How can a small protein grip a surface crowded with carboxylates, which are costly to strip of water? This site on a universal stress protein from a Chloroflexia bacterium poses that problem, mixing acidic side chains with hydrophobic patches and an exposed strand edge.

Target sequence: MEGSYERFIVPVAGTPADDRVLAIVQHLLPAKGATVTLLYVVAVAQSMPLDAELPDDIARGEQALLRAETMARQALGGKRVQMHSELLQARSVGAAVVDEAIERSADAIIMTSSVRRKHGRPTLGETVNYIMLNAPCEVIAVRMAPVDPGLLEMSWR

Starting minibinder, 67 residues: GRHLFRLSSSSPESRALNLGWGIARHPENRALWEPFNILVGMASPEEQAEVMRELERFQREYREAQQ

The predicted pose of the binder on its target:
Amino acid sequence: MEGSYERFIVPVAGTPADDRVLAIVQHLLPAKGATVTLLYVVAVAQSMPLDAELPDDIARGEQALLRAETMARQALGGKRVQMHSELLQARSVGAAVVDEAIERSADAIIMTSSVRRKHGRPTLGETVNYIMLNAPCEVIAVRMAPVDPGLLEMSWR
Amino acid sequence: GRHLFRLSSSSPESRALNLGWGIARHPENRALWEPFNILVGMASPEEQAEVMRELERFQREYREAQQ
Repeated sequence: MEGSYERFIVPVAGTPADDRVLAIVQHLLPAKGATVTLLYVVAVAQSMPLDAELPDDIARGEQALLRAETMARQALGGKRVQMHSELLQARSVGAAVVDEAIERSADAIIMTSSVRRKHGRPTLGETVNYIMLNAPCEVIAVRMAPVDPGLLEMSWR
Repeated sequence: GRHLFRLSSSSPESRALNLGWGIARHPENRALWEPFNILVGMASPEEQAEVMRELERFQREYREAQQ
């Protein structure tokens, strides 16, 4: 088991939930080292070009990635870890994560999820559902314990 | 994938340049400058100089387009 996790995809949202994901990665890292790809995806509306200029979204994405990089150095420091940070635009966040996992031959996607309400029904949301159903590798998700709904609404959408 | 547009490579230089064109249009937006300055600081001196040259070019081009 320990030797099967050499290439991680870690989608980040720029929220405190990112800390939980990095703690899980820390526990799964093999002694010989691993590659960790931090991934932020800007969702682009169907009405816009896929390469639309979205400076505020890019700024939020870079801020999230920089925060996650700092936390990763703290959580994974002293270990053999190669870090990559990627900022993507896509019409489907879940599909972009799966595509990146394929591109990088990932062994695992490590993420958080939370229960949302849509039309009164509980759901994990479109992104989490897509990744769980379509990923080419293991998916390890922490379903966050229920807390103040305002805090959780900043996680995966 | 066919529904994916990669904004940057992992390099601090490339990531800074993606912010630079927004900075040229909105130089007062601190949210753009904060990550830009951090990323520039992570780049080599040669890359820093190139990023700053490109930012000046973006600013000049934007001013000219505004006439």

Every structure and every shift in binding described here comes from computation, not experiment. Of the residues named below, those numbered under 40 are the binder's, and those from 50 upward are the target's.

At the start, the binder's N-terminal loop pairs with the target strand at Leu87 and Gln89, while two binder helices lie against the region from Glu53 to Glu69. Each mutant is compared with the parent sequence, meaning the best design so far.

Q: What follows from His3Asp in the N-terminal loop with Pro35Met in helix 2?

A: The mutant ranks far worse. Asp3 turns a glancing contact with target Arg91 into a salt bridge, and Met35 reaches beyond Gln63 to Ala59, Glu62 and Leu66. But binder Leu19, Asn29 and Leu32 lose their hold on Ile58, Asp56 and Pro55, respectively, suggesting that the local gains come with displaced helices.

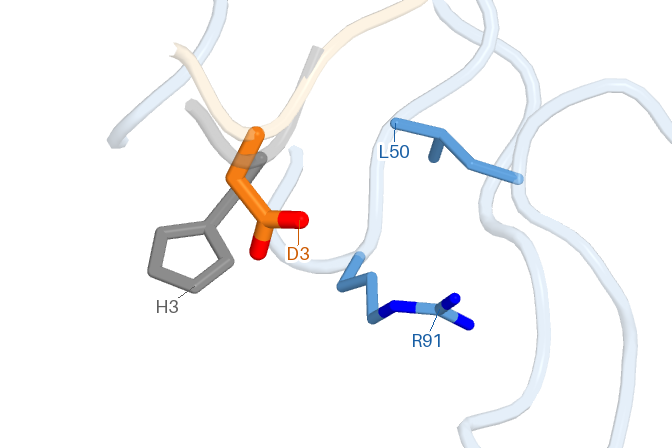
His3Asp is shown with the old side chain gray, the new one orange, and target Leu50 and Arg91 blue. Throughout, dashed lines are the polar contacts of just the one model drawn; the text goes by what most predictions agree on, which may be fewer bonds.

Q: What about Asn18Trp in helix 1 with Ile38Val in helix 2?

A: This pair ranks better and enters the parent sequence. Trp18 only grazes target Ile58, as asparagine does, and Val38 keeps the contact with Leu66. Elsewhere some packing is lost, but binder Arg25 and His26 settle against target Glu53, the histidine with a hydrogen bond. That may explain the gain, though neither swap can be credited alone.

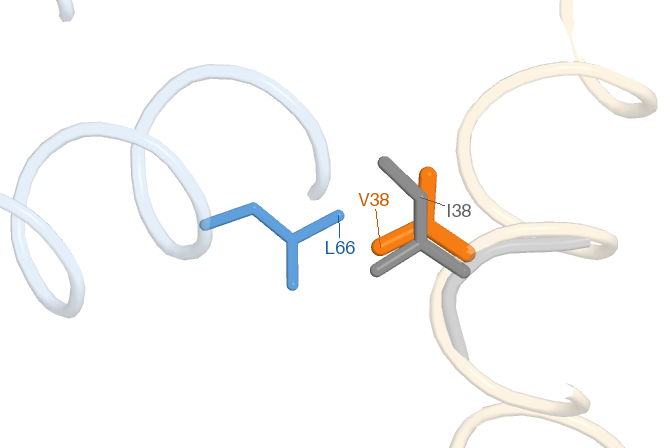
Ile38Val is shown beside target Leu66.

Q: How does Asn29Gln fare, in the loop between the helices?

A: Predicted affinity is much lower. Asn29 rests on target Pro55 and hydrogen-bonds to Asp56; with glutamine, the binder cannot be placed reliably. Since the amide is retained, the extra methylene probably spoils a close fit.

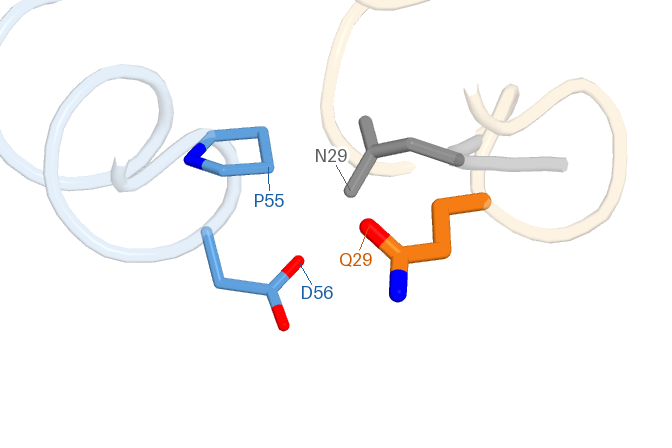
Asn29Gln is laid onto the parent's pose near target Pro55 and Asp56.

Q: Suppose helix 1 takes Leu19Ile and Arg25Met?

A: The predicted effect is strongly negative. Ile19 still meets target Glu62, but neutral Met25 lies against Glu53 without arginine's salt bridge. Binder His26 also leaves Glu53, and Asn29 slips off Pro55. The lost charge is a plausible cause, but either swap could be responsible.

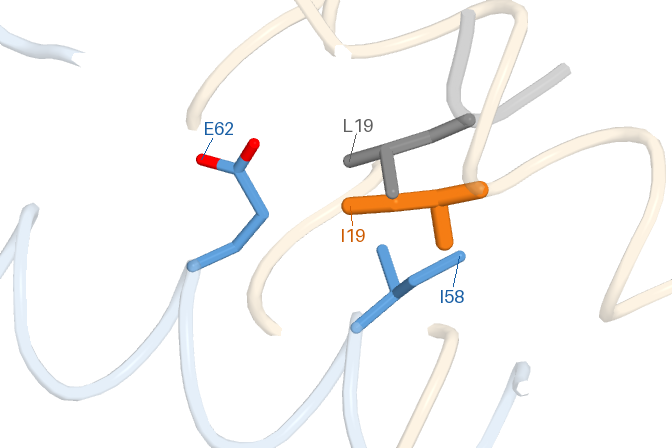
Leu19Ile appears with target Ile58 and Glu62.

Q: What do two histidines do, through Phe5His and Arg25His?

A: They rank far worse, with no dependable bound arrangement. In the parent sequence, Phe5 covers target Leu50 and Asp51, and Arg25 pairs with Glu53. Histidine is more polar than phenylalanine, shorter than arginine and mostly uncharged, so it may serve poorly in either role.

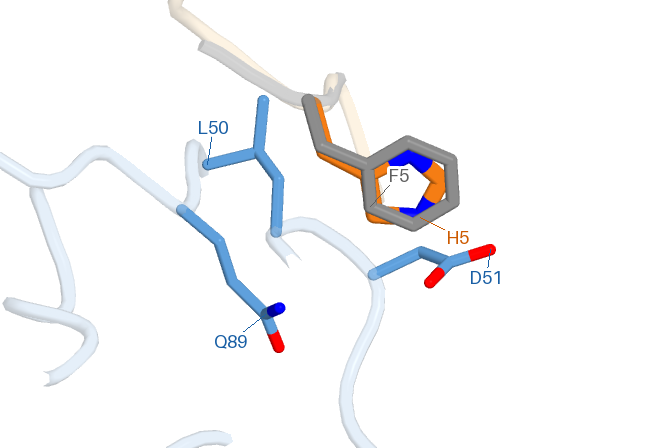
Phe5His appears with target Leu50, Asp51 and Gln89.

Q: And Asn29Phe together with Pro35Leu?

A: Predicted affinity falls sharply, and the binder's placement becomes uncertain. Phenylalanine cannot supply Asn29's hydrogen bond to target Asp56. Leucine adds bulk where proline fits against Ala59, Glu62 and Gln63, which could also unseat the binder.

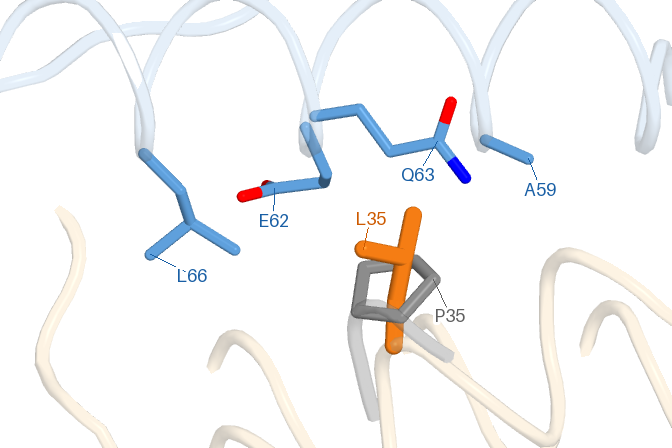
Pro35Leu is laid onto the parent's pose by target Ala59, Glu62, Gln63 and Leu66.

Q: What comes of Phe5Val and Leu7Phe in the N-terminal loop?

A: The result ranks far worse. Both positions keep their backbone hydrogen bonds and their target neighbours: Leu50 and Asp51 for Val5, and Ile58, Leu87 and Gln89 for Phe7. These contacts do not explain the drop, though binder His26 leaving Glu53 and Asn29 leaving Pro55 suggest a wider shift.

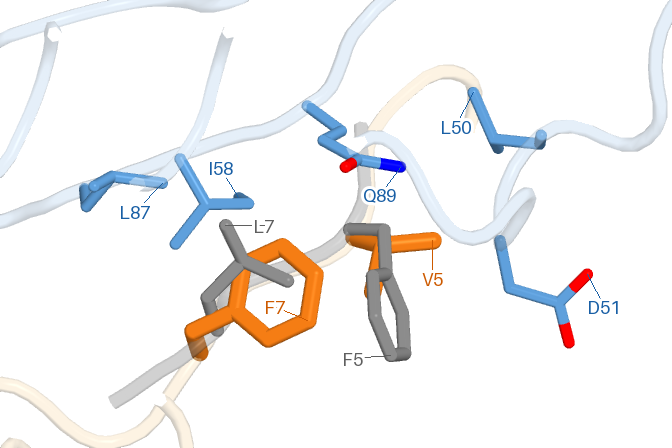
Phe5Val and Leu7Phe are drawn among target Leu50, Asp51, Ile58, Leu87 and Gln89.

Q: How about Leu4Ala and Phe5Ile in the same loop?

A: Predicted affinity is higher, and both swaps are carried forward. Ala4 still touches target Leu88. Ile5 keeps phenylalanine's contacts and adds packing against Gln89, while the backbone of binder His3 gains a hydrogen bond to Asp99. Together, the smaller side chains may let the loop sit closer.

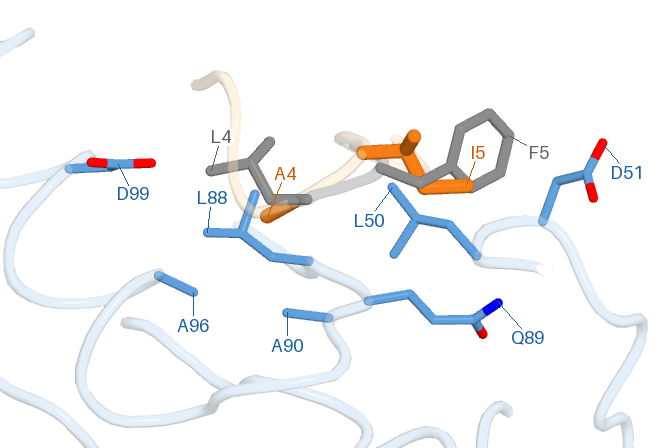
Leu4Ala and Phe5Ile are drawn with target residues including Leu50, Leu88, Gln89 and Asp99.

Q: What does Ser8Arg do, farther along that loop?

A: Its predicted effect is positive, so it joins the parent sequence. Serine merely brushes the strand. Arginine lies along target Glu86, hydrogen-bonds to the backbone and side chain of Ser85, and forms a salt bridge with Glu62. This lone swap earns the credit, probably by bringing positive charge within reach of the acid.

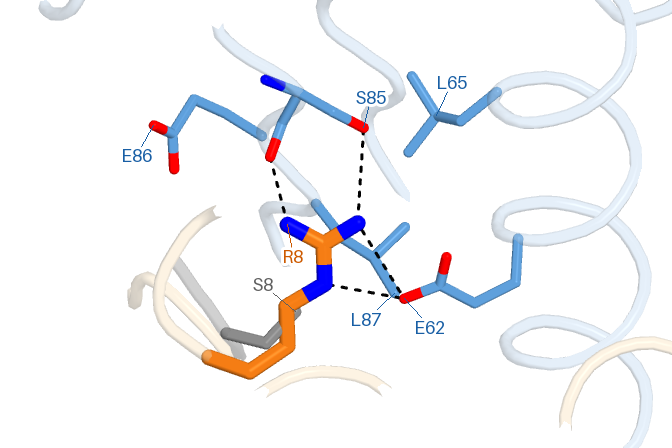
Ser8Arg is shown among target Glu62, Leu65, Ser85, Glu86 and Leu87.

Q: What happens with Arg15His and Trp21Phe in helix 1?

A: The mutant ranks far worse and yields no trustworthy complex. Arg15 normally bridges target Glu62 and Glu69, a job histidine is unlikely to manage. Phenylalanine also offers Glu53 less surface than tryptophan, so both swaps may contribute.

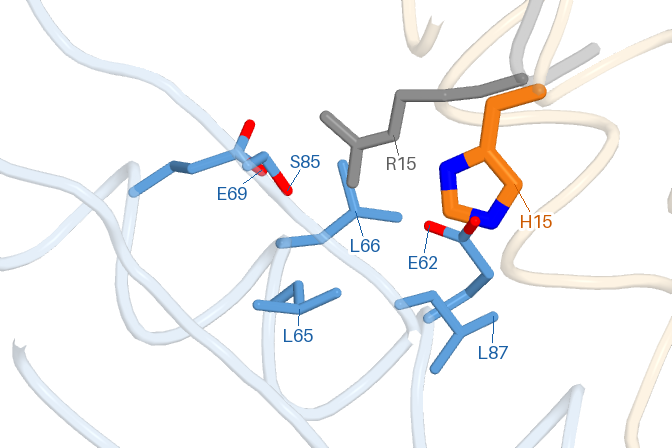
Arg15His is laid onto the parent's pose near target residues including Glu62, Glu69 and Ser85.

Q: Where do Gly1Met and Arg8Ser leave the design?

A: Predicted affinity is lower. Position 1 hardly meets the target either way. Ser8 hydrogen-bonds to target Glu62 and pairs its backbone with Leu87, but the salt bridge and Ser85 bonds are gone. This agrees with the earlier single swap favoring arginine.

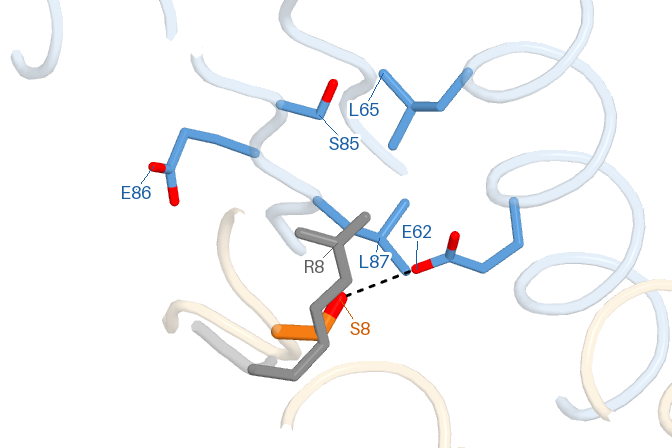
Arg8Ser is shown among target Glu62, Leu65, Ser85, Glu86 and Leu87.

Q: What if the loop takes two charges, His3Asp and Ile5Lys?

A: The predicted effect is strongly negative, and no clear binding position emerges. His3 now rests on target Ala95 and hydrogen-bonds to Asp99, which would likely repel an aspartate. Lysine might reach Asp51, but it gives up isoleucine's compact hydrophobic surface beside Leu50.

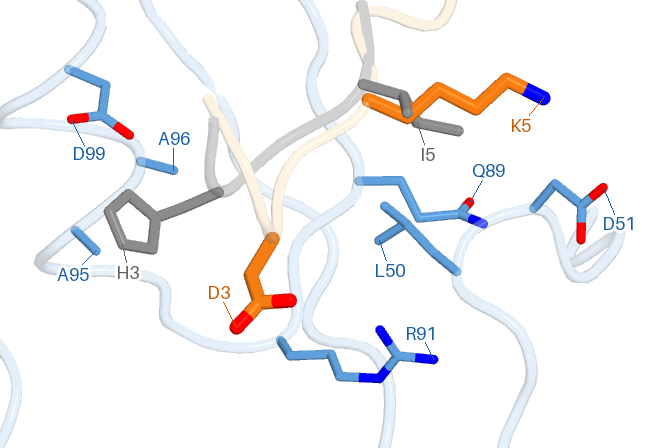
His3Asp and Ile5Lys appear with target residues including Leu50, Asp51, Ala95 and Asp99.

Q: And His3Arg, paired with His26Tyr between the helices?

A: This mutant ranks worse. Arg3 trades histidine's hydrogen bonds to target Asp99 for a salt bridge and also bonds to Tyr130. Tyr26 preserves the contacts with Glu53 and Pro55, while binder Leu32 loses Ile58. The cause is unclear, but an added salt bridge evidently guarantees nothing.

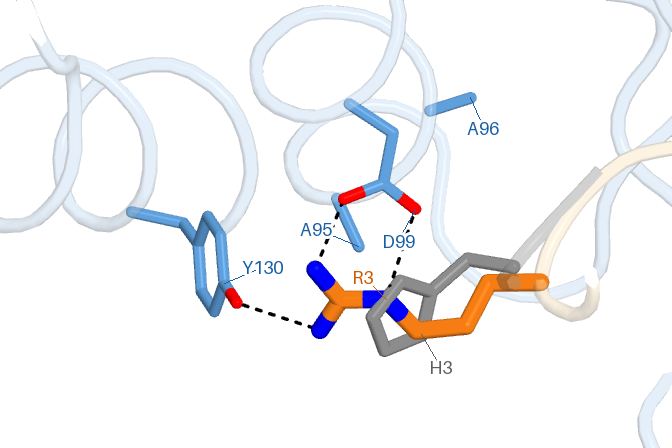
His3Arg appears with target Ala95, Ala96, Asp99 and Tyr130.

Q: How do two valines fare, through Ile5Val and Ala31Val?

A: Predicted affinity is far lower. Val31 meets target Ala59 more fully than alanine does, but the shorter Val5 loses Asp51. Binder Leu7 also loses its backbone bond to Leu87, Arg8 a bond to Ser85, and Trp21 its contact with Glu53. Loosened strand pairing may outweigh the added packing.

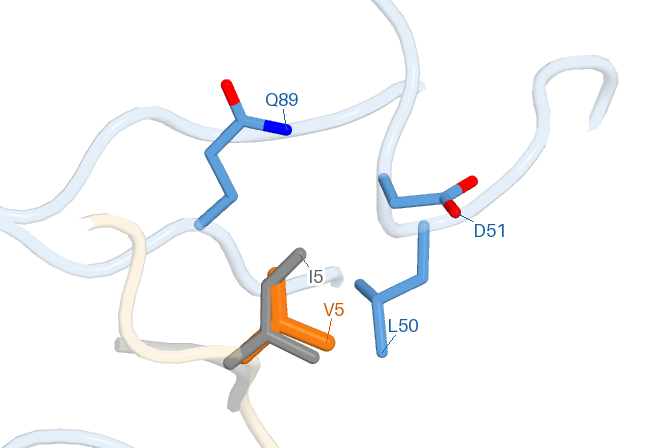
Ile5Val is drawn beside target Leu50, Asp51 and Gln89.

Q: What about Arg8Lys in the loop with Leu32Met in helix 2?

A: The pair ranks far worse, leaving the binder without a reliable placement. Lysine keeps the charge but lacks the guanidinium group that can span target Glu62 and Ser85. Flexible methionine may fit Pro55, Ile58 and Ala59 less well than leucine. The two effects cannot be separated.

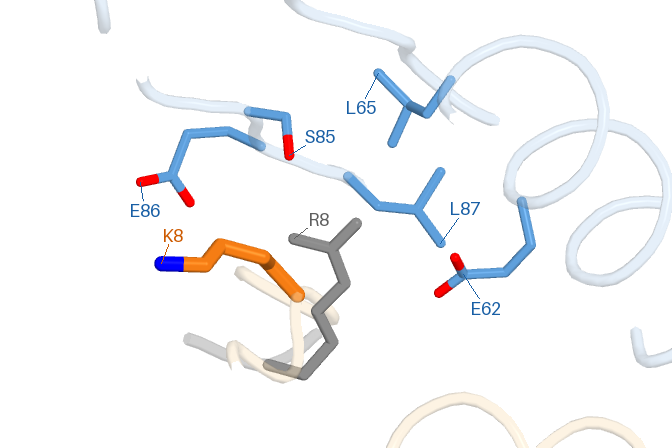
Arg8Lys is drawn among target Glu62, Leu65, Ser85, Glu86 and Leu87.

Q: What does Leu19Ile do by itself?

A: It has a large negative predicted effect. Both isomers touch target Glu62, but binder Arg25 loses its packing and salt bridge with Glu53, and Ser10 its bond to the Ser85 backbone. Branching next to the backbone may shift helix 1. This swap could therefore account for the earlier drop without any help from Arg25Met.

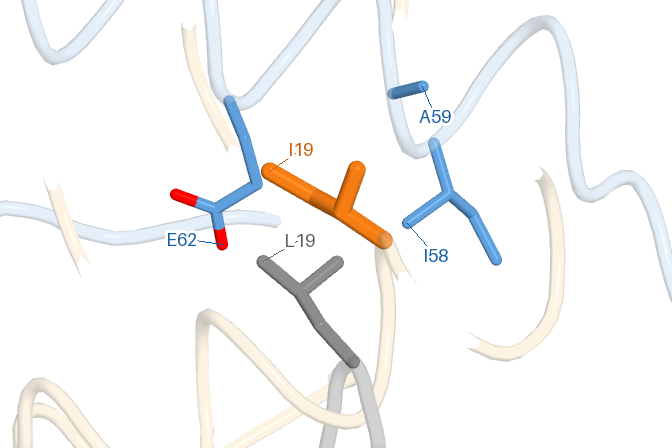
Leu19Ile is shown with target Ile58, Ala59 and Glu62.

Q: Suppose the loop takes Ile5Ala and Arg6Asn?

A: The mutant ranks far worse, with no convincing complex. Arg6 lies across target Leu88 and forms salt bridges with Glu86, Glu100 and Glu103, which short, neutral asparagine cannot replace. Alanine probably also surrenders much of Ile5's packing against Leu50, Asp51 and Gln89.

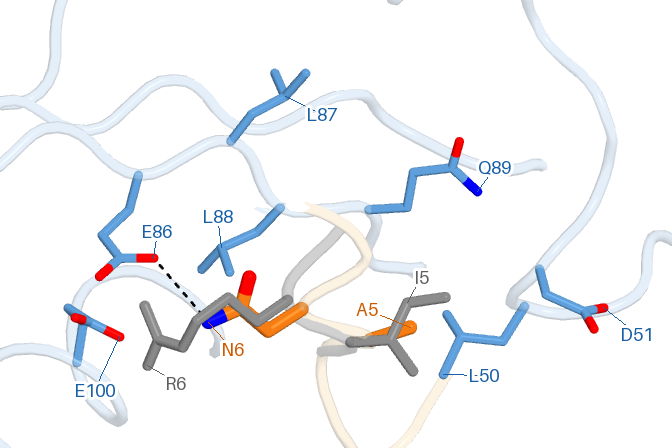
Ile5Ala and Arg6Asn are shown with target residues including Leu50, Glu86, Leu88 and Glu100.

Q: What follows from Ser9Ala in the loop with Gly22Leu in helix 1?

A: Predicted affinity is higher, and both swaps are kept. Position 9 makes no lasting contact before or after. Leu22 reaches target Glu53 and Ile58 where glycine offers no side chain. Binder Trp18 now settles on Ile58 and Leu87, and Leu7 on Leu88, though Arg8 loses a bond to Ser85. Filling a gap with leucine is the likelier explanation, but the swaps are untested separately.

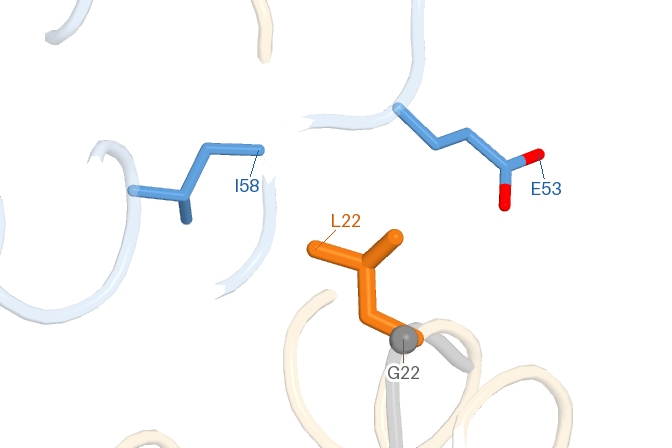
Gly22Leu is shown beside target Glu53 and Ile58.

This last mutant is the best overall and ranks far better than the start, with a confidently predicted interface. It carries Leu4Ala, Phe5Ile, Ser8Arg, Ser9Ala, Asn18Trp, Gly22Leu and Ile38Val.

Final sequence: GRHAIRLRASSPESRALWLGWLIARHPENRALWEPFNVLVGMASPEEQAEVMRELERFQREYREAQQ

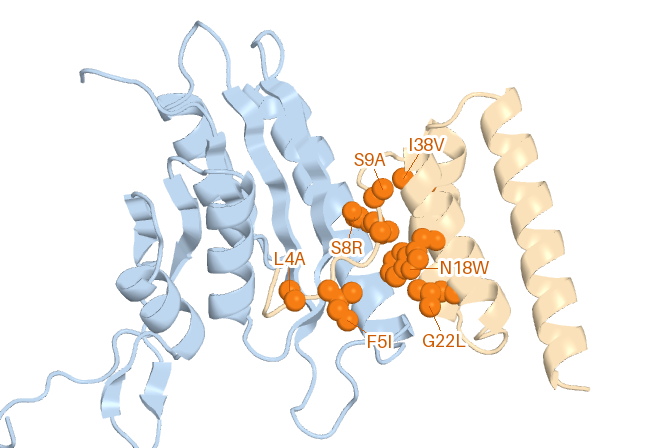
The final complex shows the target in pale blue and the binder in pale orange, with side chains changed from the start as orange spheres.

What, then, does this target want? The predictions favor a loop whose backbone pairs with target Gln89 and Leu87 through binder Ile5 and Leu7, with a small Ala4 alongside and His3 bonded to Asp99. They favor arginines at binder positions 6, 8, 15 and 25 facing the glutamates, with the most direct evidence at position 8. Hydrophobic Trp18 and Leu22 cover the patch around target Ile58, while Leu32, Pro35, Val38 and Leu39 follow the target helix from Pro55 to Leu66.

Shape appears to matter as much as charge: binder position 19 prefers leucine to isoleucine, and position 29 asparagine to glutamine. Paired swaps argue, less conclusively, against an acid at position 3, polar or smaller residues at 5, bulk at 35, and replacing those arginines. Above all, the predictions discourage adding a local contact at the expense of the strand pairing or the hold around target Glu53 and Pro55.